Redesigning a nanobody against a DUF551 domain-containing protein

The target is a DUF551 domain-containing protein.

Target sequence: MKWNKFALRKTDEEEKQYFGTDEIWSEPVPDSEEMVLVSDGVTIWLDEWYSDTDGANLMDSDALGLYWMPLPELPKEVNNDSEV

Starting nanobody, numbered like the target by sequential position: EVKLVESGGGLVQPGGSLRLSCAASGRTFSSLNMGWYRQTPGKQRDLVAGISTDGDTFYGDSVKGRFTISRDNTKNTVYLQMNSLKPEDTAVYYCAAAFPVTGPGPATLYWGQGTQVTVSS

The two are predicted to dock like this:
Amino acid sequence: MKWNKFALRKTDEEEKQYFGTDEIWSEPVPDSEEMVLVSDGVTIWLDEWYSDTDGANLMDSDALGLYWMPLPELPKEVNNDSEV
Amino acid sequence: EVKLVESGGGLVQPGGSLRLSCAASGRTFSSLNMGWYRQTPGKQRDLVAGISTDGDTFYGDSVKGRFTISRDNTKNTVYLQMNSLKPEDTAVYYCAAAFPVTGPGPATLYWGQGTQVTVSS
């Protein structure tokens, strides 16, 4: 299972001055406007990663404490070829 | 998707100069604040220089007056001109991109792979 965790780190003084915020999302984050799989460890749902002047978060959930992974590739081996 | 690729690193003598480039692909470059971080082994990445979507610049105290950041939105590229290089400038330099944040929420950063700069005689 290759779930990423939404986690925050604190900015240092220079980062706060430049970015205007106390916190930055750590490590892998989704691309802007990317639809991703999201989980709380019990259920899985879809949500979109979104950034605006208020910062970055999931569109319909607060990402902190949740997990995410990219959507799988769509099926592509179903036409005139018997291979998977 | 935002993909960043750094180039221009290398070995240079103290007092020398290098120009780093960071090519961005994917999303519109002009909507991103761009910056350069650097990291030595065993330490956290440190913000070295930044340039906003509006062209406003920021420099860390240790590089102010020696480094110049610039951007060319027609080429989706940010540059770091490094002059008067010192051995303590030796590090991996990372290009970073962020969407502008004016509100209270957290920012997000996208990173390149890094380019090594070594200042040694």

Every structure and every effect on binding described here comes from computational prediction, not from measurement.

Round 1 makes the mutation Phe58→His in the binder's CDR2, where the phenyl ring rests against target Glu14 and Gln17. The change is predicted not to matter for binding, so the starting design remains the parent, the design on which further mutations are made. Histidine keeps those contacts and also reaches target Tyr18, suggesting that either flat ring can cover this part of the helix.

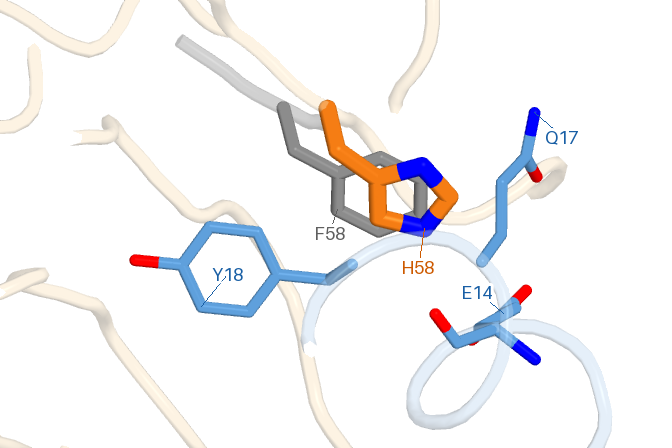
Phe58→His beside target Glu14, Gln17 and Tyr18, with the old side chain gray, the new one orange and target residues blue. Dashes in these pictures mark polar contacts in a single prediction; a bond that most other predictions lack is treated as absent in the text.

Round 2 tries Thr102→Val in CDR3, at a residue whose backbone hydrogen-bonds to that of target Thr53. The modelled interaction keeps the strength of the parent, which is retained. Valine preserves the bond and adds packing against Thr53, so the lost hydroxyl appears dispensable.

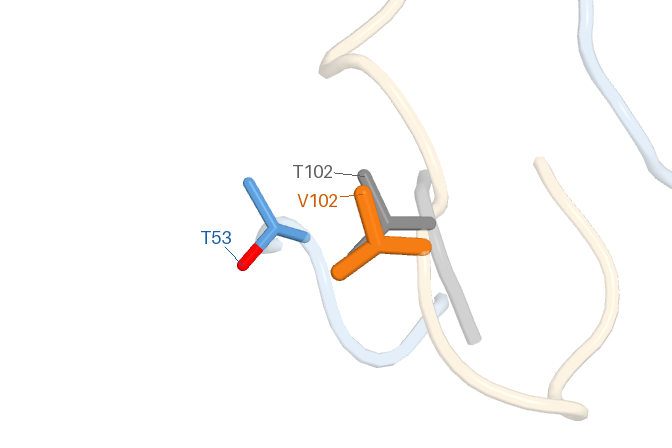
Thr102→Val beside target Thr53.

Round 3 combines Ser52→Gln + Phe58→Ile + Pro100→Asn + Thr108→Trp. Binder Ser52 grazes target Tyr18, Pro100 grazes target Asp52 and Thr53, Phe58 covers the helix, and Thr108 meets target Ala56. With these installed, the binder is expected to prove far inferior. It cannot be placed reliably on the target, leaving no contacts to show which mutation is responsible.

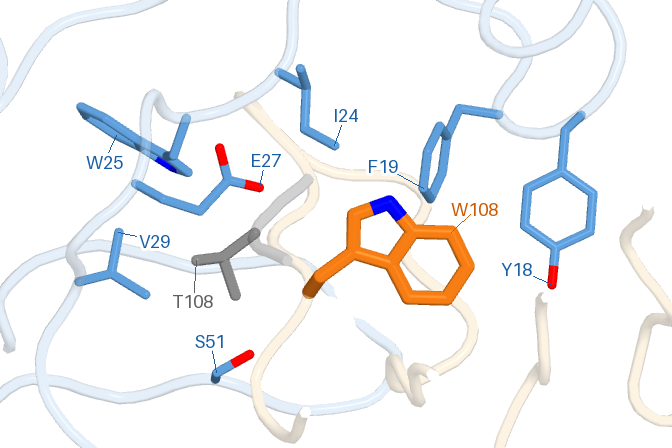
Thr108→Trp with target Ile24, Trp25, Glu27 and Val29.

Round 4 tests Ile51→Asn + Ser52→Trp + Ala107→Trp. The backbone of binder Ile51 hydrogen-bonds to target Tyr18, which Ser52 brushes, while Ala107 pairs with the target backbone at Glu23 and Trp25. If the binder acquires these mutations, the complex is predicted to be much less stable. No dependable binding mode emerges; crowding by the tryptophans is one possible cause.

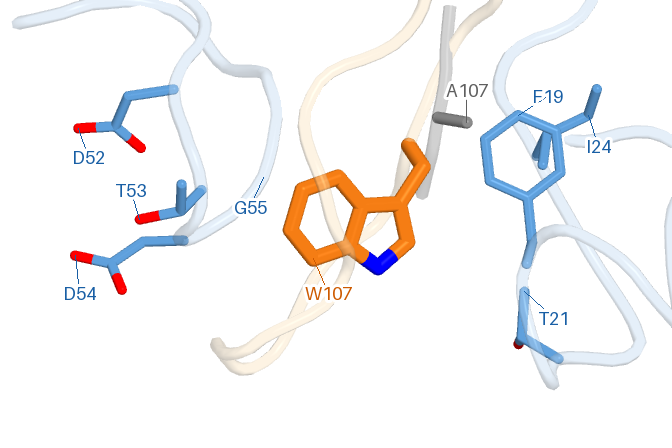
Ala107→Trp with target Phe19, Thr21 and Ile24.

Round 5 introduces Arg27→Gly + Gly50→Asn + Val101→Thr. In CDR1, Arg27 hydrogen-bonds to target Ser32; Gly50 just reaches target Tyr18, and Val101 lies on target Gly55. The set yields a far looser binder in the prediction. Its position on the target is uncertain, and the three effects cannot be separated.

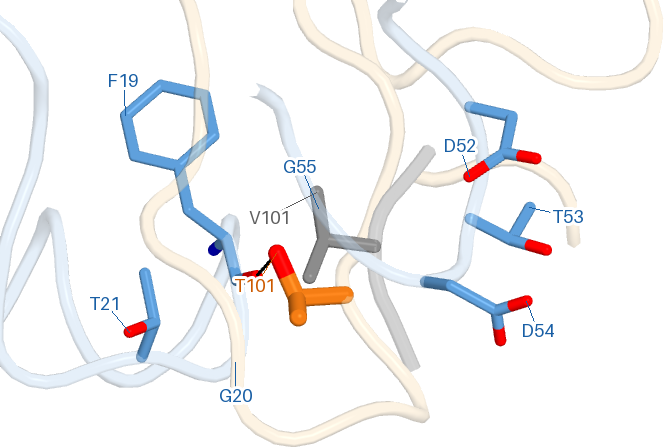
Val101→Thr with the target stretch from Asp52 to Gly55.

Round 6 makes Gly50→Glu + Ile51→Tyr + Phe58→Ile + Gly105→Ser. The first three binder positions face the target helix, while the Gly105 backbone hydrogen-bonds to target Thr21 and Asp54. Together the mutations are predicted to hurt binding. The model finds no convincing arrangement, perhaps because replacing glycines takes up space and restricts the backbone.

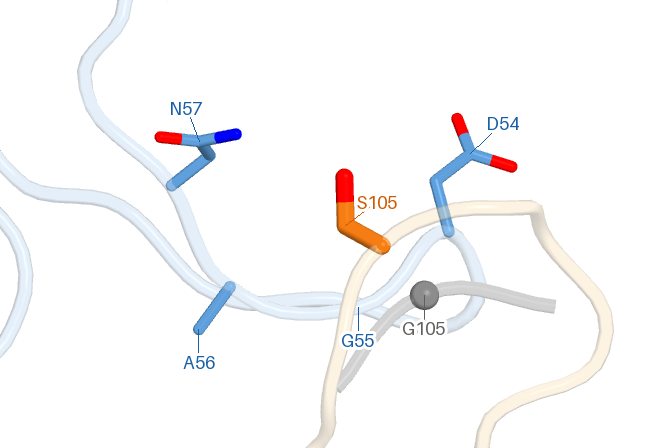
Gly105→Ser with target Asp54, Gly55, Ala56 and Asn57.

Round 7 tries Arg27→Leu + Phe58→Ile + Phe99→Trp. Binder Arg27 bonds to target Ser32, Phe58 sits on target Glu14 and Gln17, and Phe99 leans on target Ser51. The computed interaction is about as strong as before, and the parent stays. Leu27 has no lasting contact, while Ile58 adds target Tyr18 and Trp99 adds target Asp52. Small gains and losses may cancel, and Ile58 alone now seems unlikely to explain rounds 3 and 6.

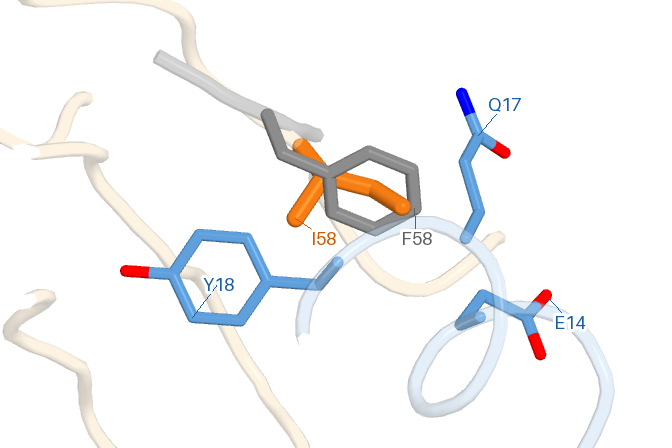
Phe58→Ile beside target Glu14, Gln17 and Tyr18.

Round 8 changes CDR3 with Ala98→Trp + Pro106→Leu + Ala107→Ile + Leu109→Ile. Binder Ala98 touches target Phe19, Pro106 lies against target Leu8, Glu23 and Trp25, Ala107 makes only backbone bonds, and Leu109 covers target Phe19 and Ile24. With all four installed, the binder is predicted to be superior, and it becomes the parent.

Ile107 now packs against target Phe19 and Ile24, as does Ile109, and keeps the backbone bond to target Trp25. Leu106 retains target Leu8 and Trp25 and a backbone bond to Ala56, though neither it nor Ile107 holds target Glu23. Trp98 spans target Tyr18 and Phe19, while binder Asn33 loses its packing on Tyr18. Fuller burial of the hydrophobic patch is a plausible reason for the gain, but no single mutation can be credited.

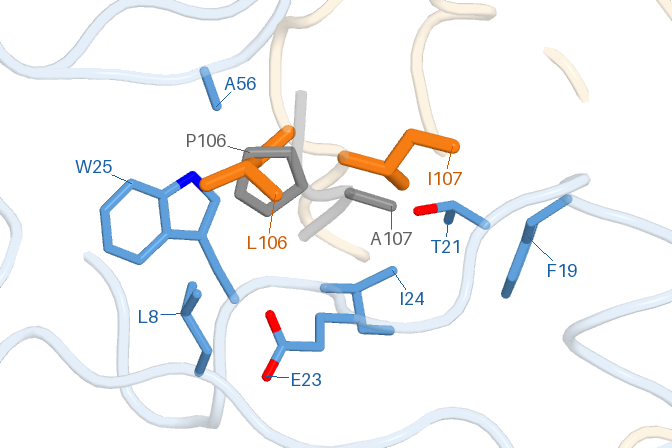
Pro106→Leu + Ala107→Ile with target Leu8, Phe19, Ile24 and Trp25.

Round 9 makes Phe99→His, at a ring that in this parent touches target Ser51 and Asp52. With histidine there, the complex is expected to be as stable as before, and the mutation is not kept. The same contacts persist, which suggests that this polar site has no special need for a hydrophobic ring.

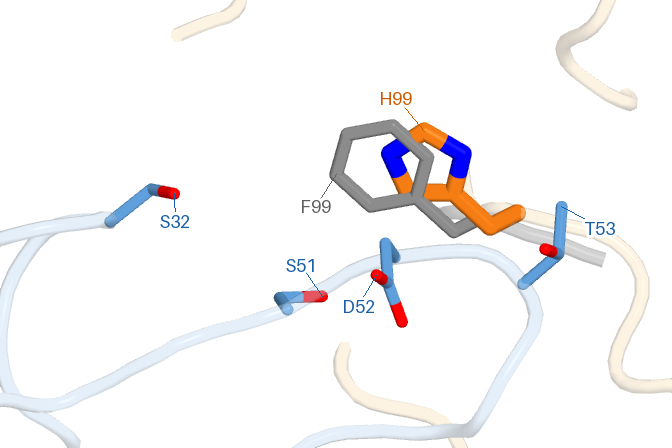
Phe99→His with target Ser32, Ser51, Asp52 and Thr53.

Round 10 tests Gly50→Asn + Val101→Tyr + Leu106→Met + Tyr110→Lys. Binder Gly50 skims target Tyr18, Val101 meets target Gly55, Leu106 covers target Leu8 and Trp25, and Tyr110 rests on target Ser32 and Ser51. The result is a much looser predicted binder, without a trustworthy placement. Asn50 also featured in round 5, which makes it a suspect, though it is not isolated in either round.

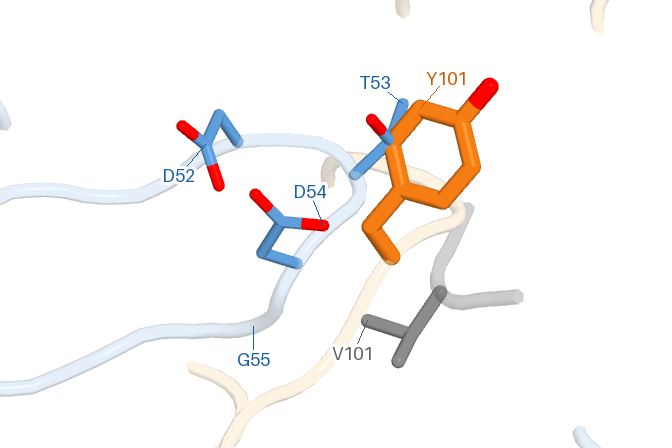
Val101→Tyr laid onto the parent's pose, with target Asp52 to Gly55.

Round 11 combines Ile51→Leu + Phe99→Asn + Gly105→Leu + Ile107→Trp. Binder Ile51 bonds to target Tyr18, Phe99 contacts target Ser51 and Asp52, Gly105 now only brushes target Asp54 and Gly55, and Ile107 sits on target Phe19 and Ile24. In the model, this set hurts binding severely. No clear complex forms; as in round 4, tryptophan at binder position 107 may be too bulky.

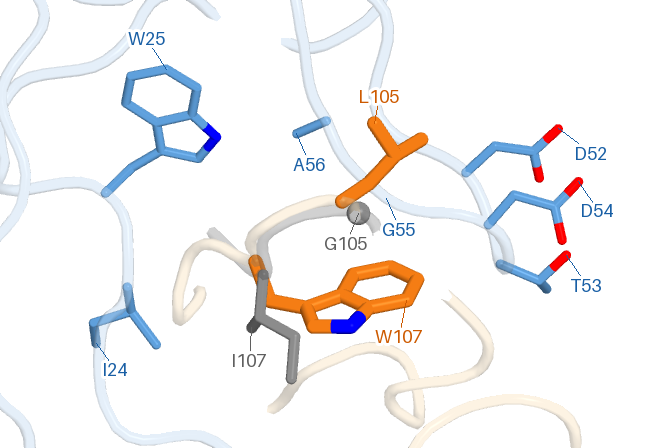
Ile107→Trp + Gly105→Leu with target Ile24, Trp25 and Asp52 to Ala56.

Round 12 introduces Phe58→Tyr + Val101→Ser + Thr108→Phe + Ile109→Arg. Binder Phe58 lies on the target helix, Val101 on target Gly55, Thr108 among target Trp25, Trp49 and Ala56, and Ile109 on target Phe19 and Ile24. The predicted interaction loses much of the parent's strength. Its geometry is unresolved, but a charge on the hydrophobic patch or a large ring at position 108 could each be costly.

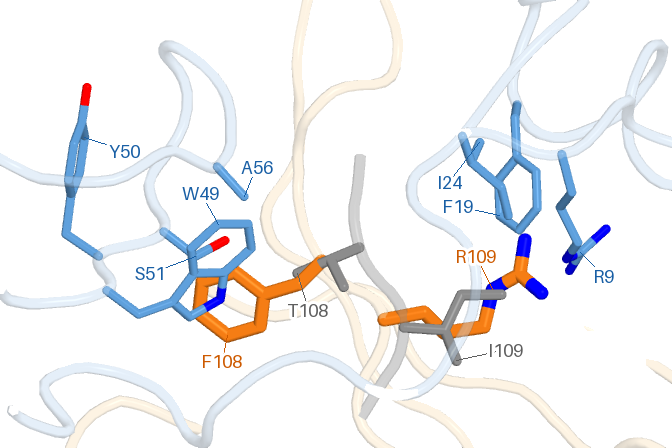
Thr108→Phe + Ile109→Arg laid onto the parent's pose, with target Phe19, Ile24, Trp49 and Ala56.

Round 13 tries Asn33→Leu + Phe99→Asp + Tyr110→Phe. Binder Asn33 is in marginal contact with target Tyr18, Phe99 touches target Ser51 and Asp52, and Tyr110 touches target Ser32 and Ser51. Carrying these mutations, the binder is expected to prove superior, and it takes over as parent.

Asp99 keeps the packing and adds hydrogen bonds to target Ser51 and the backbone of Asp52, whereas Leu33 and Phe110 make much the same contacts as their predecessors. A carboxylate accepts hydrogen bonds that a phenyl ring cannot, so Asp99 is a likely contributor, although the three mutations arrive together.

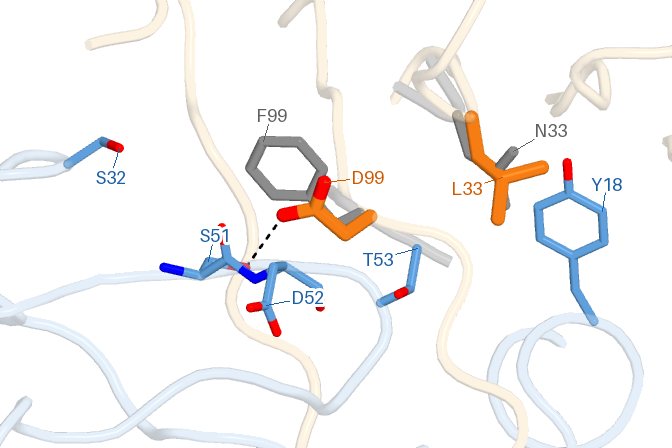
Phe99→Asp + Asn33→Leu with target Tyr18, Ser51 and Asp52.

Round 14 restores four starting residues through Trp98→Ala + Ile107→Ala + Ile109→Leu + Phe110→Tyr. Binder Trp98 covers target Tyr18 and Phe19, both isoleucines cover target Phe19 and Ile24, and Phe110 meets target Ser32 and Ser51. With these reversions the complex is predicted to be less stable, so the parent stands.

Ala107 keeps its backbone bond but loses the side-chain packing, Ala98 hardly reaches target Phe19, and Tyr110 gives up target Ser51; Leu109 packs as before. Elsewhere, binder Leu33 and Met34 gain contact with target Tyr18, and Leu106 with target Glu23. The lost packing apparently outweighs these gains.

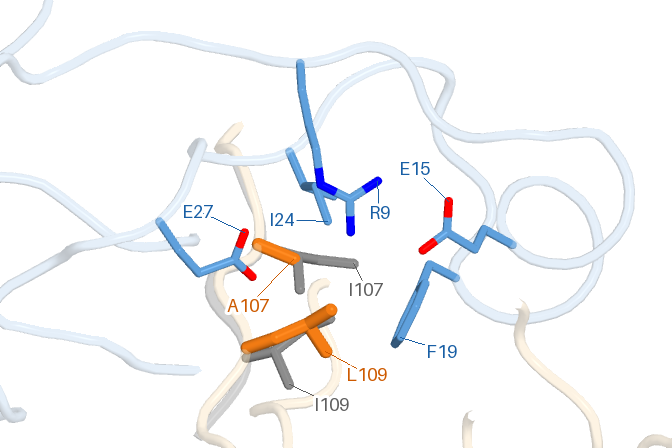
Ile109→Leu + Ile107→Ala with target Phe19 and Ile24.

Round 15 makes Ser52→Lys + Asp99→Glu + Thr108→Asp. Binder Ser52 grazes target Tyr18, Asp99 bonds to target Ser51 and Asp52, and Thr108 contacts target Trp25, Trp49 and Ala56. Applied to the parent, the set yields a far looser computed binder. No reliable structure shows why, though burying a carboxylate beside tryptophans on an acidic target would probably be unfavorable.

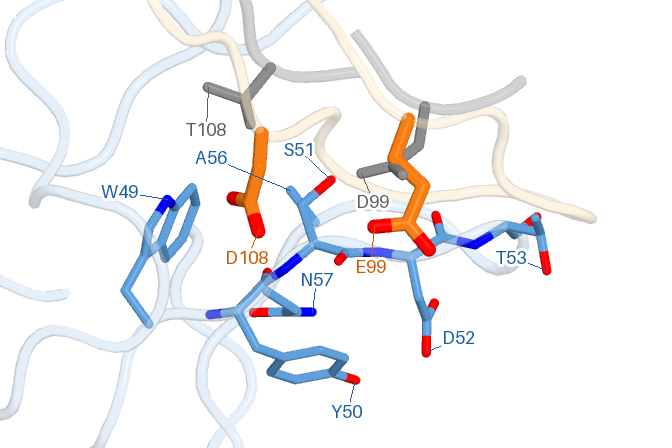
Thr108→Asp + Asp99→Glu laid onto the parent's pose, with target Trp49, Ser51, Asp52 and Ala56.

Round 16 tests Thr108→Tyr alone, at the same site among target Trp25, Trp49 and Ala56. It is predicted to hurt binding greatly. Tyrosine trades target Trp25 for Val29. Binder Leu33 gains packing on target Tyr18, but Asp99 and Pro100 lose theirs on target Ser51 and Thr53, respectively. The ring seems to push CDR3 out of place, consistent with the losses in the sets containing Trp108 and Phe108.

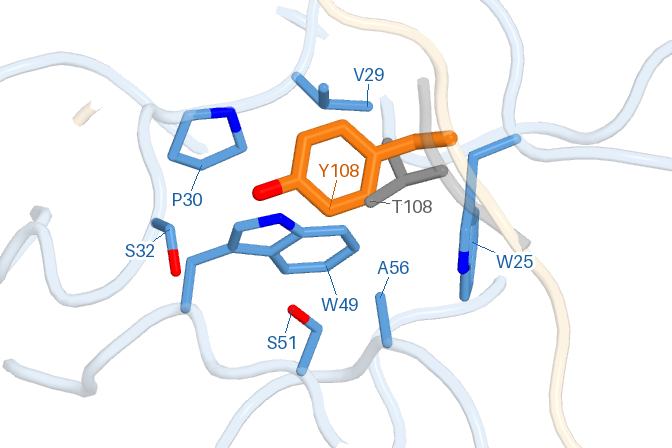
Thr108→Tyr with target Trp25, Val29, Trp49 and Ala56.

Round 17 makes Trp98→Ala alone, at the binder ring lying on target Tyr18 and Phe19. The modelled interaction gains strength, and this variant becomes the parent. Ala98 scarcely meets Phe19, but binder Leu33 now packs against both target rings, and the backbone of binder Met34 hydrogen-bonds to Tyr18.

The tryptophan probably obstructed these neighbors, even though it entered as part of a favorable set. The result also places the loss in round 14 among the reversions at positions 107, 109 and 110.

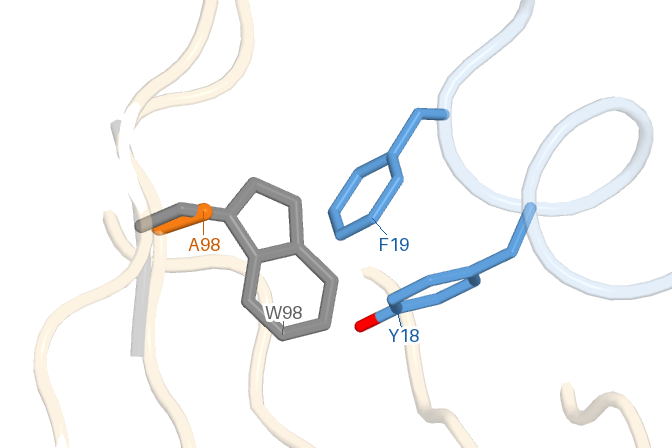
Trp98→Ala beside target Tyr18 and Phe19.

Round 18 tries Ala98→Leu, where the binder's methyl group only just reaches target Phe19. With leucine installed, the binder is expected to be far inferior, and alanine stays. Leu98 does pack against Phe19, but binder Leu33 loses both target rings. Binder Glu1 also approaches the like-charged target Asp31. A new backbone bond from binder Ser52 to target Tyr18, and the separation of binder Asp61 from target Glu14, evidently do not compensate. Like tryptophan, leucine here appears to compete with Leu33.

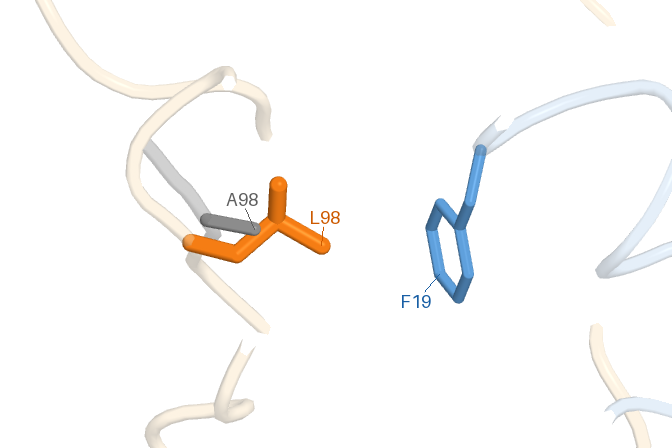
Ala98→Leu beside target Phe19.

Round 19 tests Ile107→Trp, at the binder residue that covers target Phe19 and Ile24 and pairs with the backbone of target Trp25. If the binder acquires it, the complex is predicted to be much less stable, so the parent is kept. No credible docking remains. The indole is probably too large for the site, and it may also account for rounds 4 and 11.

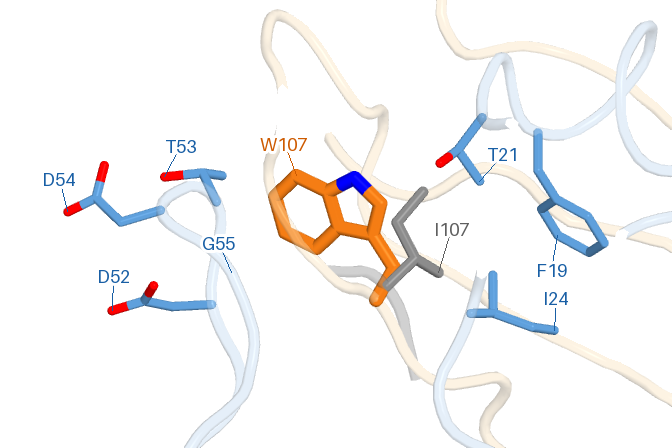
Ile107→Trp with target Phe19, Thr21 and Ile24.

The best design overall is that of round 17, which differs from the start by Asn33→Leu + Phe99→Asp + Pro106→Leu + Ala107→Ile + Leu109→Ile + Tyr110→Phe. It is predicted to bind far better than the starting nanobody, with a confidently modelled interface.

Final sequence: EVKLVESGGGLVQPGGSLRLSCAASGRTFSSLLMGWYRQTPGKQRDLVAGISTDGDTFYGDSVKGRFTISRDNTKNTVYLQMNSLKPEDTAVYYCAAADPVTGPGLITIFWGQGTQVTVSS

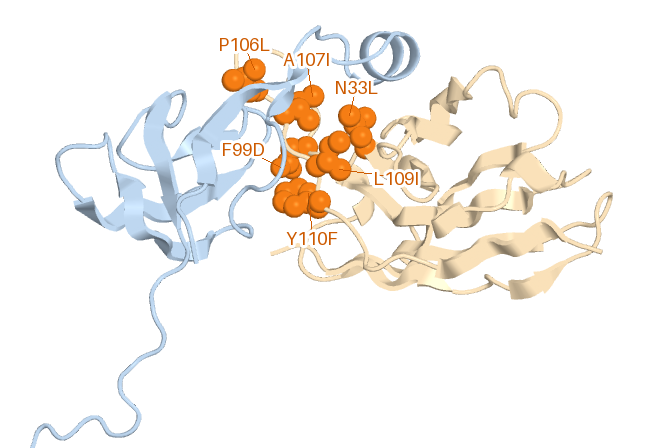
The whole final complex, with the target pale blue, the binder pale orange and the side chains that differ from the start as orange spheres.

Against this target, the predictions favor a CDR3 that combines backbone pairing with medium-sized aliphatic side chains. Binder Leu106 and Ile107 bond to the backbone of target Ala56 and Trp25 and, with Ile109, cover target Leu8, Phe19, Ile24 and Trp25. Between them, a small, uncharged Thr108 suits the site beside target Trp49. At the polar edge, the favored design offers a short hydrogen-bond acceptor, Asp99, to target Ser51 and Asp52, and lays Phe110 against target Ser32 and Ser51.

On the target helix, the predictions favor a hydrophobic Leu33 against target Tyr18 and Phe19, with a small Ala98 leaving it room. The backbones of binder Met34 and Ile51 hold target Tyr18, while framework Tyr37 and Leu47 engage target Glu15. Binder positions 58 and 102 appear to tolerate modest changes. The clearest things to avoid are tryptophan at 107, tyrosine at 108 and bulk at 98 alongside Leu33. Charges at 108 or 109 and replacements for Gly50 also look unfavorable, although that evidence comes only from combined mutations.